Interface mutations in a nanobody designed against a type II PCP

The target is a type II PCP from Actinomycetes.

Target sequence: MSTVSDTAAGSSLEEKVTRIWTGVLGTSGEEGATFIELGGQSVSAVRIATRIQEELDIWVDIGVLFDDPDLPTFIAAVVRTADAAGGEGSGTQ

Starting nanobody (numbered sequentially, not by an antibody scheme): EVQLVESGGGLVQPGRSLTLSCAASGFTVSSYVMGWYRQAPGKQRELVAAILRENPGYADSVKGRFTISRDNAKNSIYLQMNSLRPEDTALYYCAAMDFLGYKFYVYWGQGTQVTVSS

Predicted complex (target, then binder):
């Protein structure tokens, strides 16, 4: 029996990250385009990281964007960051 | 104590140039994403330029006219603004942005006014 995840459109973490990425970098139509290939630079990196923090409460390392990921690679980094943030919250002020 | 002190604003005619400076103390500018924001009356504050390590970036509205730079020896950043237009009129803020901690921290300067008018 094959199981298909019935995830509502626009509700998954991956879909939210995709919307932020495309909202800042645009939808060039090229599959596999990387951050730099889409015209990414320090302002766009700050905009993406800021929206991920504000909208998703995930504190991704902005240096990940300067490693020149494509969208799937960036999504994976955000997911890893979210999973790692499940530790103790005592360092927040 | 973290401090950011902007200077270099003023009243200039369209087409002229200004250089904004931001002197930082209490942290090392090379360890943060440093940026310049601006806020015109009645508008939201917007990021116009940022630099991380050796990677500068600009908002589309200022590309080719503005240049952000960093001087690590003076623990300072600069914004060279050329070909100024009336729509560049705003209060300009230096910002230090920490994306590596558990919370996003932005340290702001007091702002320096740039007015472009004939």
């Amino acid at each position: 029996m094959s199981t298909v995840s019935d995830t509502a459109a626009g509700s998954s973490l991956e879909e939210k990250v995709t919307r932020i990425w495309t909202g800042v970098l645009g939808t060039s139509g090229e599959e596999g385009a990387t951050f730099i290939e889409l015209g990414g630079q320090s302002v766009s990196a700050v905009r993406i990281a800021t929206r991920i923090q504000e909208e998703l409460d995930i504190w991704v390392d902005i240096g990940v964007l300067f490693d020149d990921p494509d969208l799937p690679t960036f999504i994976a980094a955000v997911v890893r960051t979210a999973d790692a943030a499940g530790g103790e919250g005592s360092g927040t002020q | 104590e973290v401090q950011l002190v902007e200077s270099g604003g003023g009243l200039v005619q369209p087409g002229r140039s200004l250089t904004l400076s931001c002197a930082a103390s209490g942290f090392t500018v090379s360890s943060y994403v440093m940026g310049w924001y601006r806020q015109a009356p009645g508008k939201q504050r917007e990021l116009v330029a940022a630099i991380l390590r050796e990677n500068p970036g600009y908002a589309d509205s200022v590309k080719g006219r503005f240049t952000i730079s960093r001087d690590n020896a003076k623990n300072s950043i600069y914004l060279q603004m050329n070909s100024l237009r009336p729509e560049d009129t705003a209060l300009y803020y230096c910002a230090a942005m920490d994306f590596l901690g558990y919370k996003f921290y932005v340290y702001w300067g007091q702002g320096t006014q740039v007015t472009v008018s004939s």

However plausible they look, all structures and binding effects here are computed, not measured.

(1) The first mutant combines L52F in CDR2 with G101P in CDR3 and is expected to be a stronger binder than the start. Binder residue 52 rests against the target's helical Phe66 as either leucine or phenylalanine, and an aromatic ring may simply cover that side chain better. Binder residue 101 only grazes target Trp59 before and after, so proline may contribute by stiffening the loop. The two effects cannot be separated, and both mutations carry forward in the incumbent, the best design so far.

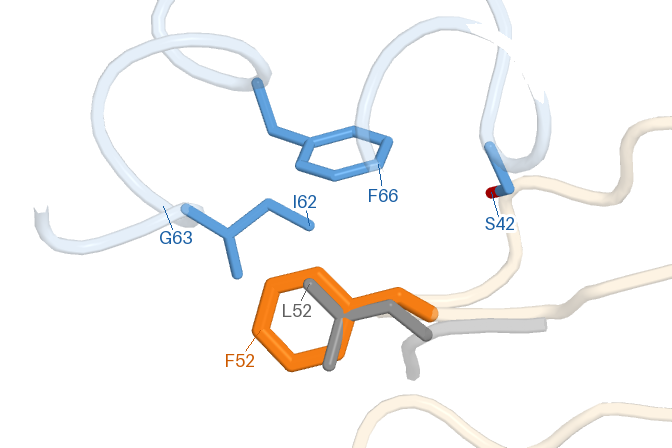
L52F beside target Ser42, Ile62 and Phe66, with the old side chain in gray, the new one in orange and the target's residues in blue. These views use one predicted model apiece and draw its polar contacts as dashes; a bond that most other predictions lack is treated as absent in the text.

(2) Adding N55M in CDR2 and L100G in CDR3 gives a predicted gain. The binder's Met55 keeps the backbone hydrogen bond to target Ser42 and the contact with Phe66 that asparagine makes, and its longer, nonpolar side chain also reaches target Ile36 and Gln41. Binder Arg53 now leans on Phe66 too. Binder residue 100 stays at the fringe of target Trp59, so methionine is the likelier contributor, though it is not tested alone. Both mutations join the incumbent.

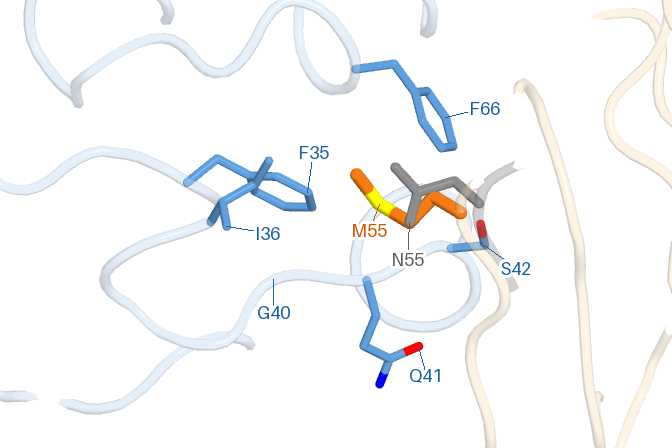
N55M with target Ile36, Gln41, Ser42 and Phe66.

(3) F52I and G57N, both in CDR2, make a far poorer predicted binder. The mutant cannot be placed reliably on the target, so there are no new contacts to read. In the incumbent, Phe52 lies against target Phe66, while Gly57 skims target Gln41, Ser42 and Val43. Losing the ring, crowding the space beside the glycine, or both could be responsible. The incumbent stays.

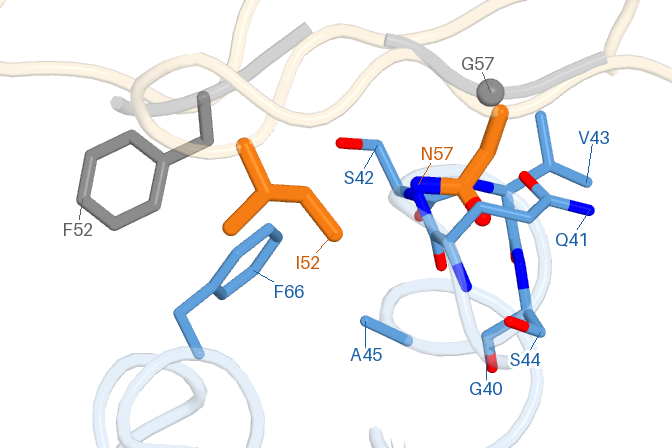
F52I and G57N laid onto the incumbent's pose, near target Gln41, Ser42, Val43 and Phe66.

(4) The CDR3 pair Y102T and F104L is predicted to be harmless, with no real gain either. Binder Tyr102 only brushes target Trp59, Ala84 and Ala85, so threonine has little to lose. Binder Leu104 gives up the phenylalanine's packing against target Gln53 and Trp59 but makes a backbone hydrogen bond to Gln53, and binder Lys103 settles against Trp59. These exchanges may roughly cancel. Neither mutation is kept.

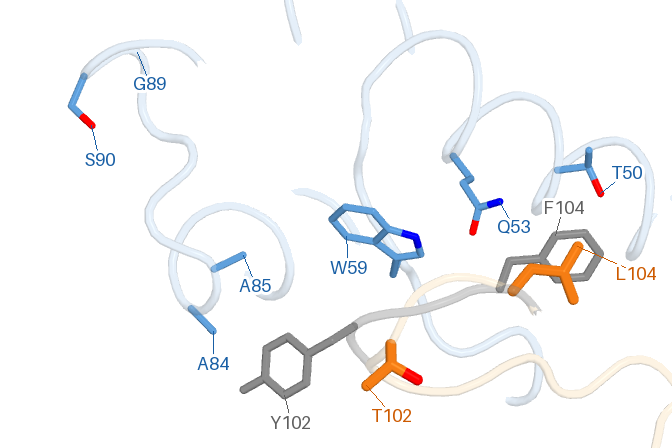
F104L and Y102T with target Gln53, Trp59, Ala84 and Ala85.

(5) With F52I and R53L in CDR2, the modelled interface deteriorates sharply. Binder Ile52 still meets target Phe66 and adds Ser42. Leucine at binder position 53, however, replaces neither the arginine's packing against Phe66 nor its salt bridge to target Asp67. Binder Met55 also lets go of target Ile36 and Gln41. A backbone hydrogen bond gained between binder Leu47 and target Arg47 evidently does not compensate, and the pair is dropped.

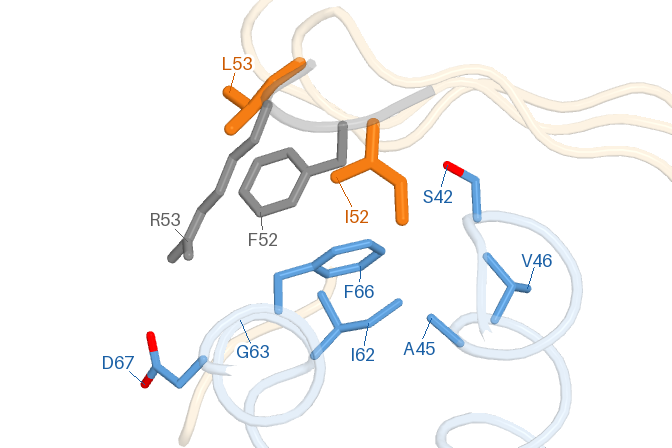
F52I and R53L with target Ser42, Phe66 and Asp67.

(6) F52W with P56T, again in CDR2, brings a large predicted loss. Binder Trp52 still contacts target Phe66, and Thr56 is as marginal to target Gln41 and Ser42 as the proline. The changes lie around them: binder Arg53 comes off Phe66, Met55 trades its backbone hydrogen bond to Ser42 for packing, and Ala50 and Gly57 gain backbone hydrogen bonds to that serine. A bulkier ring or the loss of proline's rigidity may rearrange the loop unfavorably. The incumbent is unchanged.

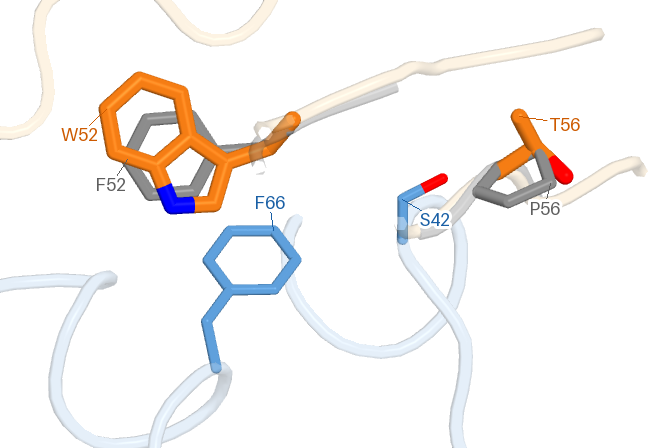
F52W and P56T with target Ser42 and Phe66.

(7) A mutant carrying R53V in CDR2 and G100I in CDR3 is expected to be a much weaker binder. Neither new side chain holds a lasting contact with the target. Binder Gly100 has only a glancing contact with target Trp59 to lose, whereas Arg53 offers a long aliphatic stem to target Phe66 and a positive tip to Asp67. That makes the arginine the likelier loss, although isoleucine could also strain CDR3. Both mutations are discarded.

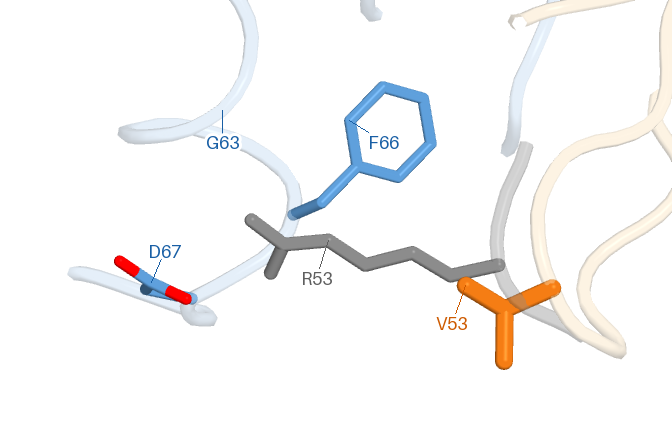
R53V with target Gly63, Phe66 and Asp67.

(8) On its own, M97V in CDR3 is predicted to be harmful. The binder's methionine reaches Val46 on a target helix, while valine makes no consistent contact. Both are hydrophobic, so the difference is probably reach: a short, branched side chain cannot span the same gap. Met97 stays.

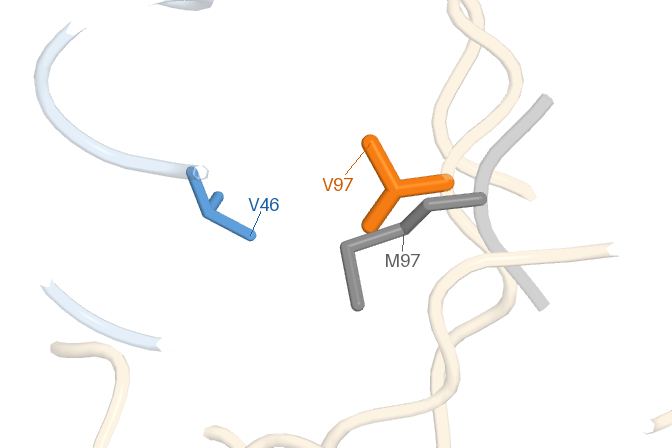
M97V with target Val46.

(9) A50Y in CDR2 yields a far poorer predicted binder. The binder's small alanine sits against target Ser42, whereas the tyrosine, in a shifted pose, hydrogen-bonds to target Thr50 and lies against Trp59 and Ile62. The shift separates binder Val33 from target Ile62, binder Leu47 from target Val43, and binder Phe52 from target Phe66. The ring seems too large for the original arrangement, and the mutation is rejected.

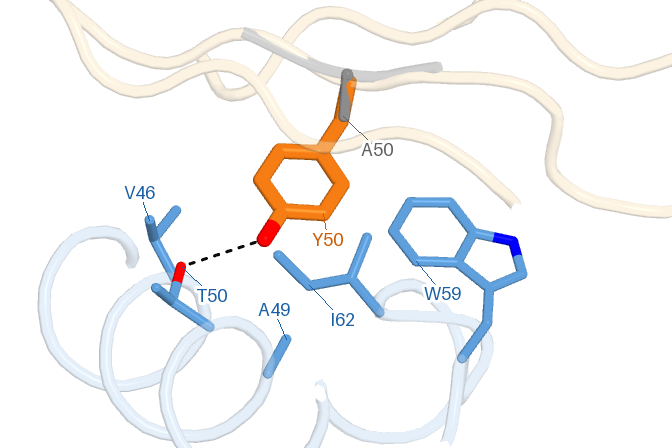
A50Y, with the old binder laid onto the new pose, near target Thr50, Trp59 and Ile62.

(10) The single CDR3 mutation P101V comes out as a predicted loss. Either residue only skirts target Trp59, and binder Lys103 actually gains packing there, so the contacts do not explain the result. Proline's restricted backbone may help hold the loop in shape, which would also fit the first mutant. Pro101 is retained.

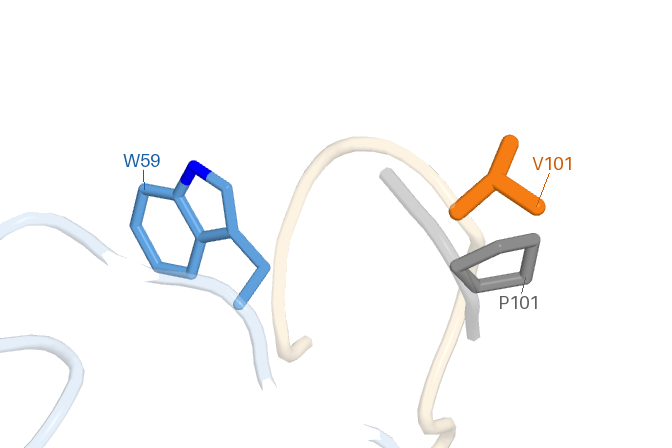
P101V with target Trp59.

(11) Together, V33E in CDR1 and F99M in CDR3 are predicted to be very harmful. No trustworthy pose emerges for this mutant. In the incumbent, Val33 contacts target Ile62, and Phe99 covers target Val46, Ala49 and Ile62. Burying glutamate's charge against this nonpolar patch should be costly, and methionine lacks the ring's broad, rigid face, but the blame cannot be divided. Neither is carried forward.

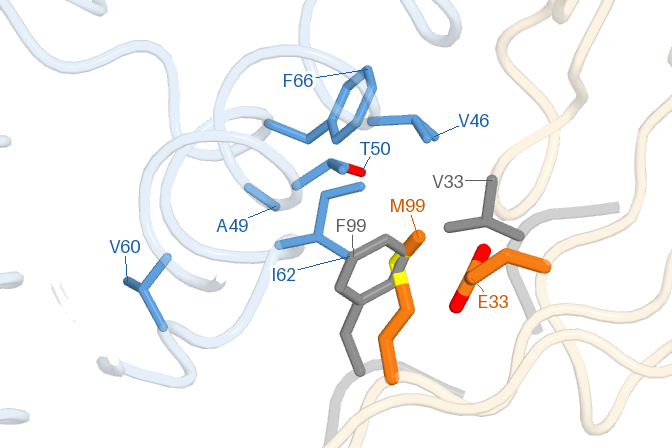
F99M and V33E with target Val46, Ala49, Ile62 and Phe66.

(12) The modelled interface deteriorates badly with I51L and R53E in CDR2. Binder Ile51 has only a faint contact with target Ser42, which leucine loses. Binder Glu53 holds neither target Phe66 nor Asp67, and its negative charge would be expected to repel the aspartate. Binder Met55 loses target Ile36 and Gln41, although binder Ala50 picks up target Val43. Leucine, valine and glutamate at binder position 53 all accompany large predicted losses, which points to the arginine even though each comes with a second mutation. The incumbent stands.

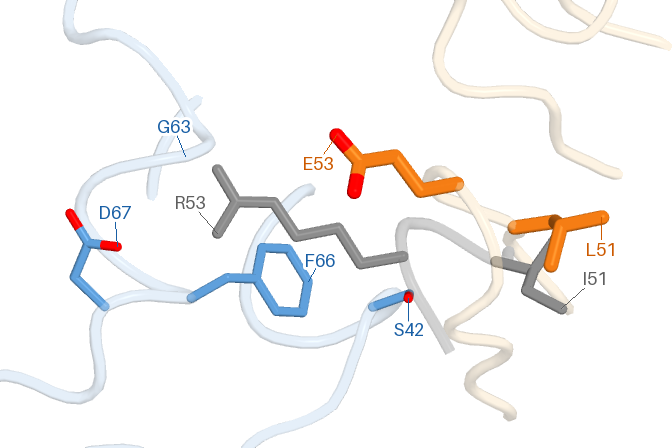
R53E and I51L with target Ser42, Phe66 and Asp67.

(13) With A50T alone in CDR2, the nanobody is expected to be a much weaker binder. Threonine keeps alanine's packing against target Ser42, extends it to Val43, and hydrogen-bonds to Ser42 and the Val43 backbone. Binder Met55 and Gly57 also gain contacts with Ser42, and binder Phe99 with target Gln53. These contacts do not account for the loss. Crowding, or the cost of burying a hydroxyl, may outweigh them, and the tyrosine result likewise suggests a tight space. Ala50 stays.

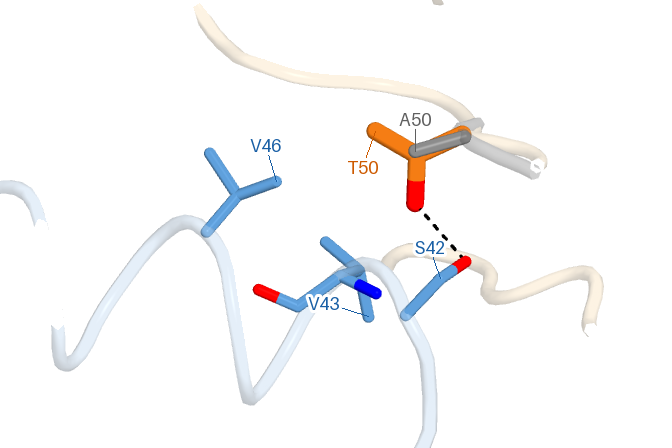
A50T with target Ser42, Val43 and Val46.

(14) F104H in CDR3 is predicted to be helpful. Like phenylalanine, the binder's histidine lays a flat ring against target Trp59. It gives up packing with target Gln53, but its polar ring hydrogen-bonds to the backbone of target Val60. That bond plausibly outweighs both this loss and binder Phe99's departure from target Val46. Leucine, which makes neither histidine contact, brings no predicted gain in the fourth mutant. His104 enters the incumbent.

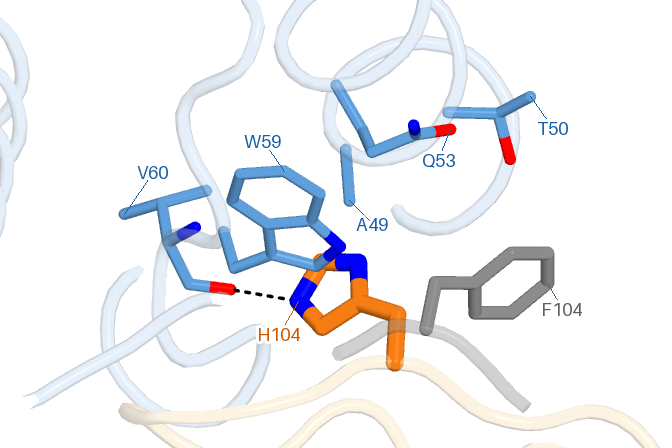
F104H with target Gln53, Trp59 and Val60.

(15) I51S in CDR2 makes a poorer predicted binder than the new incumbent. Isoleucine and serine both have only slight contact with target Ser42, so the interface offers no explanation. This position usually faces a nanobody's own core, and a small polar residue may support CDR2 less well. Ile51 is kept.

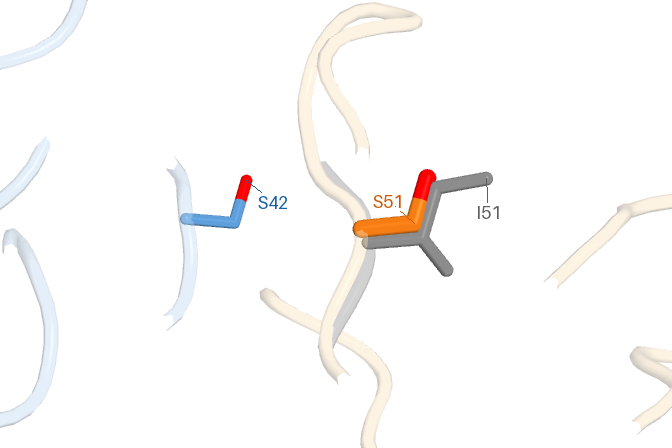
I51S with target Ser42.

(16) Pairing G57N with Y58R in CDR2 produces a large predicted loss. The mutant has no dependable placement on the target. In the incumbent, Tyr58 makes a backbone hydrogen bond to target Gln41, and Gly57 passes lightly over target Gln41 to Val43. Both mutants containing G57N lack a reliable pose, which suggests that glycine's size or flexibility matters here, though neither isolates it. The pair is dropped.

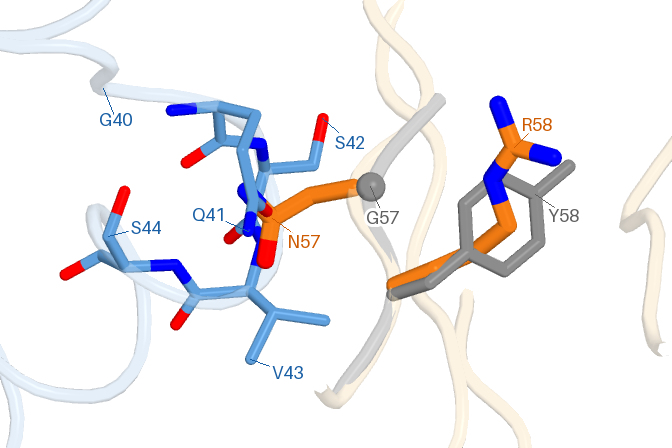
G57N and Y58R laid onto the incumbent's pose, near target Gln41, Ser42 and Val43.

(17) Y58L and A59L in CDR2 leave the modelled interface about as good as before. Binder Leu58 keeps the backbone hydrogen bond to target Gln41, which apparently does not need the tyrosine ring. Binder residue 59 stays peripheral to target Val43 and Arg47 as either alanine or leucine. With no predicted gain, the incumbent remains.

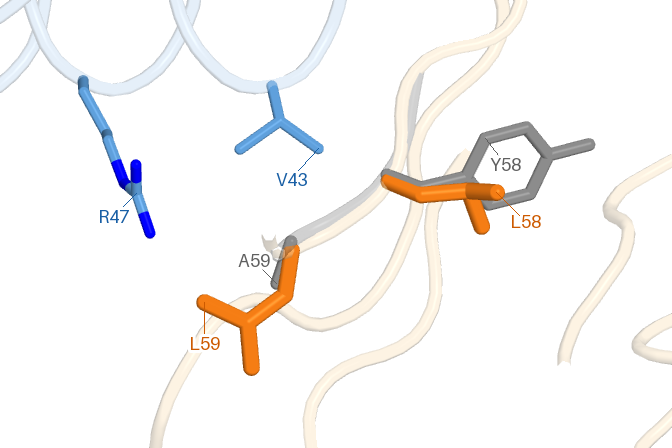
Y58L and A59L with target Val43 and Arg47.

The best design overall is mutant 14, carrying L52F, N55M, L100G, G101P and F104H. It is a far better predicted binder than the start, and its interface is modelled with confidence.

Final sequence: EVQLVESGGGLVQPGRSLTLSCAASGFTVSSYVMGWYRQAPGKQRELVAAIFREMPGYADSVKGRFTISRDNAKNSIYLQMNSLRPEDTALYYCAAMDFGPYKHYVYWGQGTQVTVSS

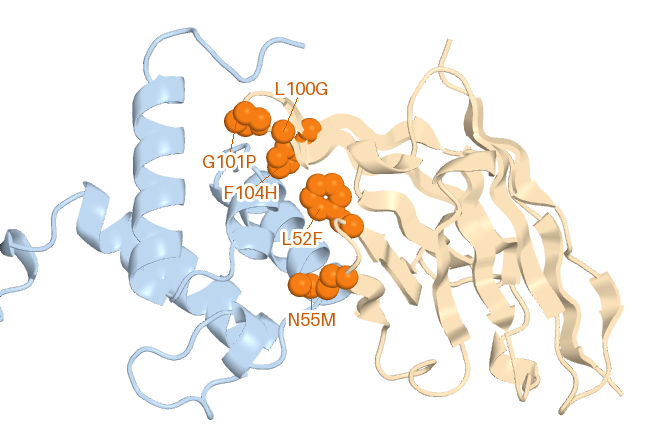
The whole final complex, with the target in pale blue, the binder in pale orange and the side chains that differ from the start as orange spheres.

The predictions favor a binder that surrounds target Phe66 with CDR2 side chains. That means phenylalanine at 52, arginine at 53 to pair with target Asp67 as well, and methionine at 55 to extend to target Ile36 and Gln41. Backbone hydrogen bonds from binder positions 55 and 58 secure target Ser42 and Gln41, and position 58 appears to tolerate leucine as well as tyrosine.

The target's nonpolar Val43, Val46, Ala49 and Ile62 are best met by hydrophobic binder residues: Val33, framework Leu47, a long Met97 and an aromatic Phe99, which also forms a backbone-to-backbone hydrogen bond with Ile62. Further along CDR3, the predictions favor proline at 101, which rests on target Asp61 in the final design, and histidine at 104, which combines packing against target Trp59 with a hydrogen bond to the Val60 backbone.

They disfavor enlarging binder Ala50, shortening Met97, making Ile51 small and polar, or swapping Pro101 for valine. On the less certain evidence of paired mutations, they also argue against replacing binder Phe52, Arg53 or Gly57, or putting a negative charge at position 33.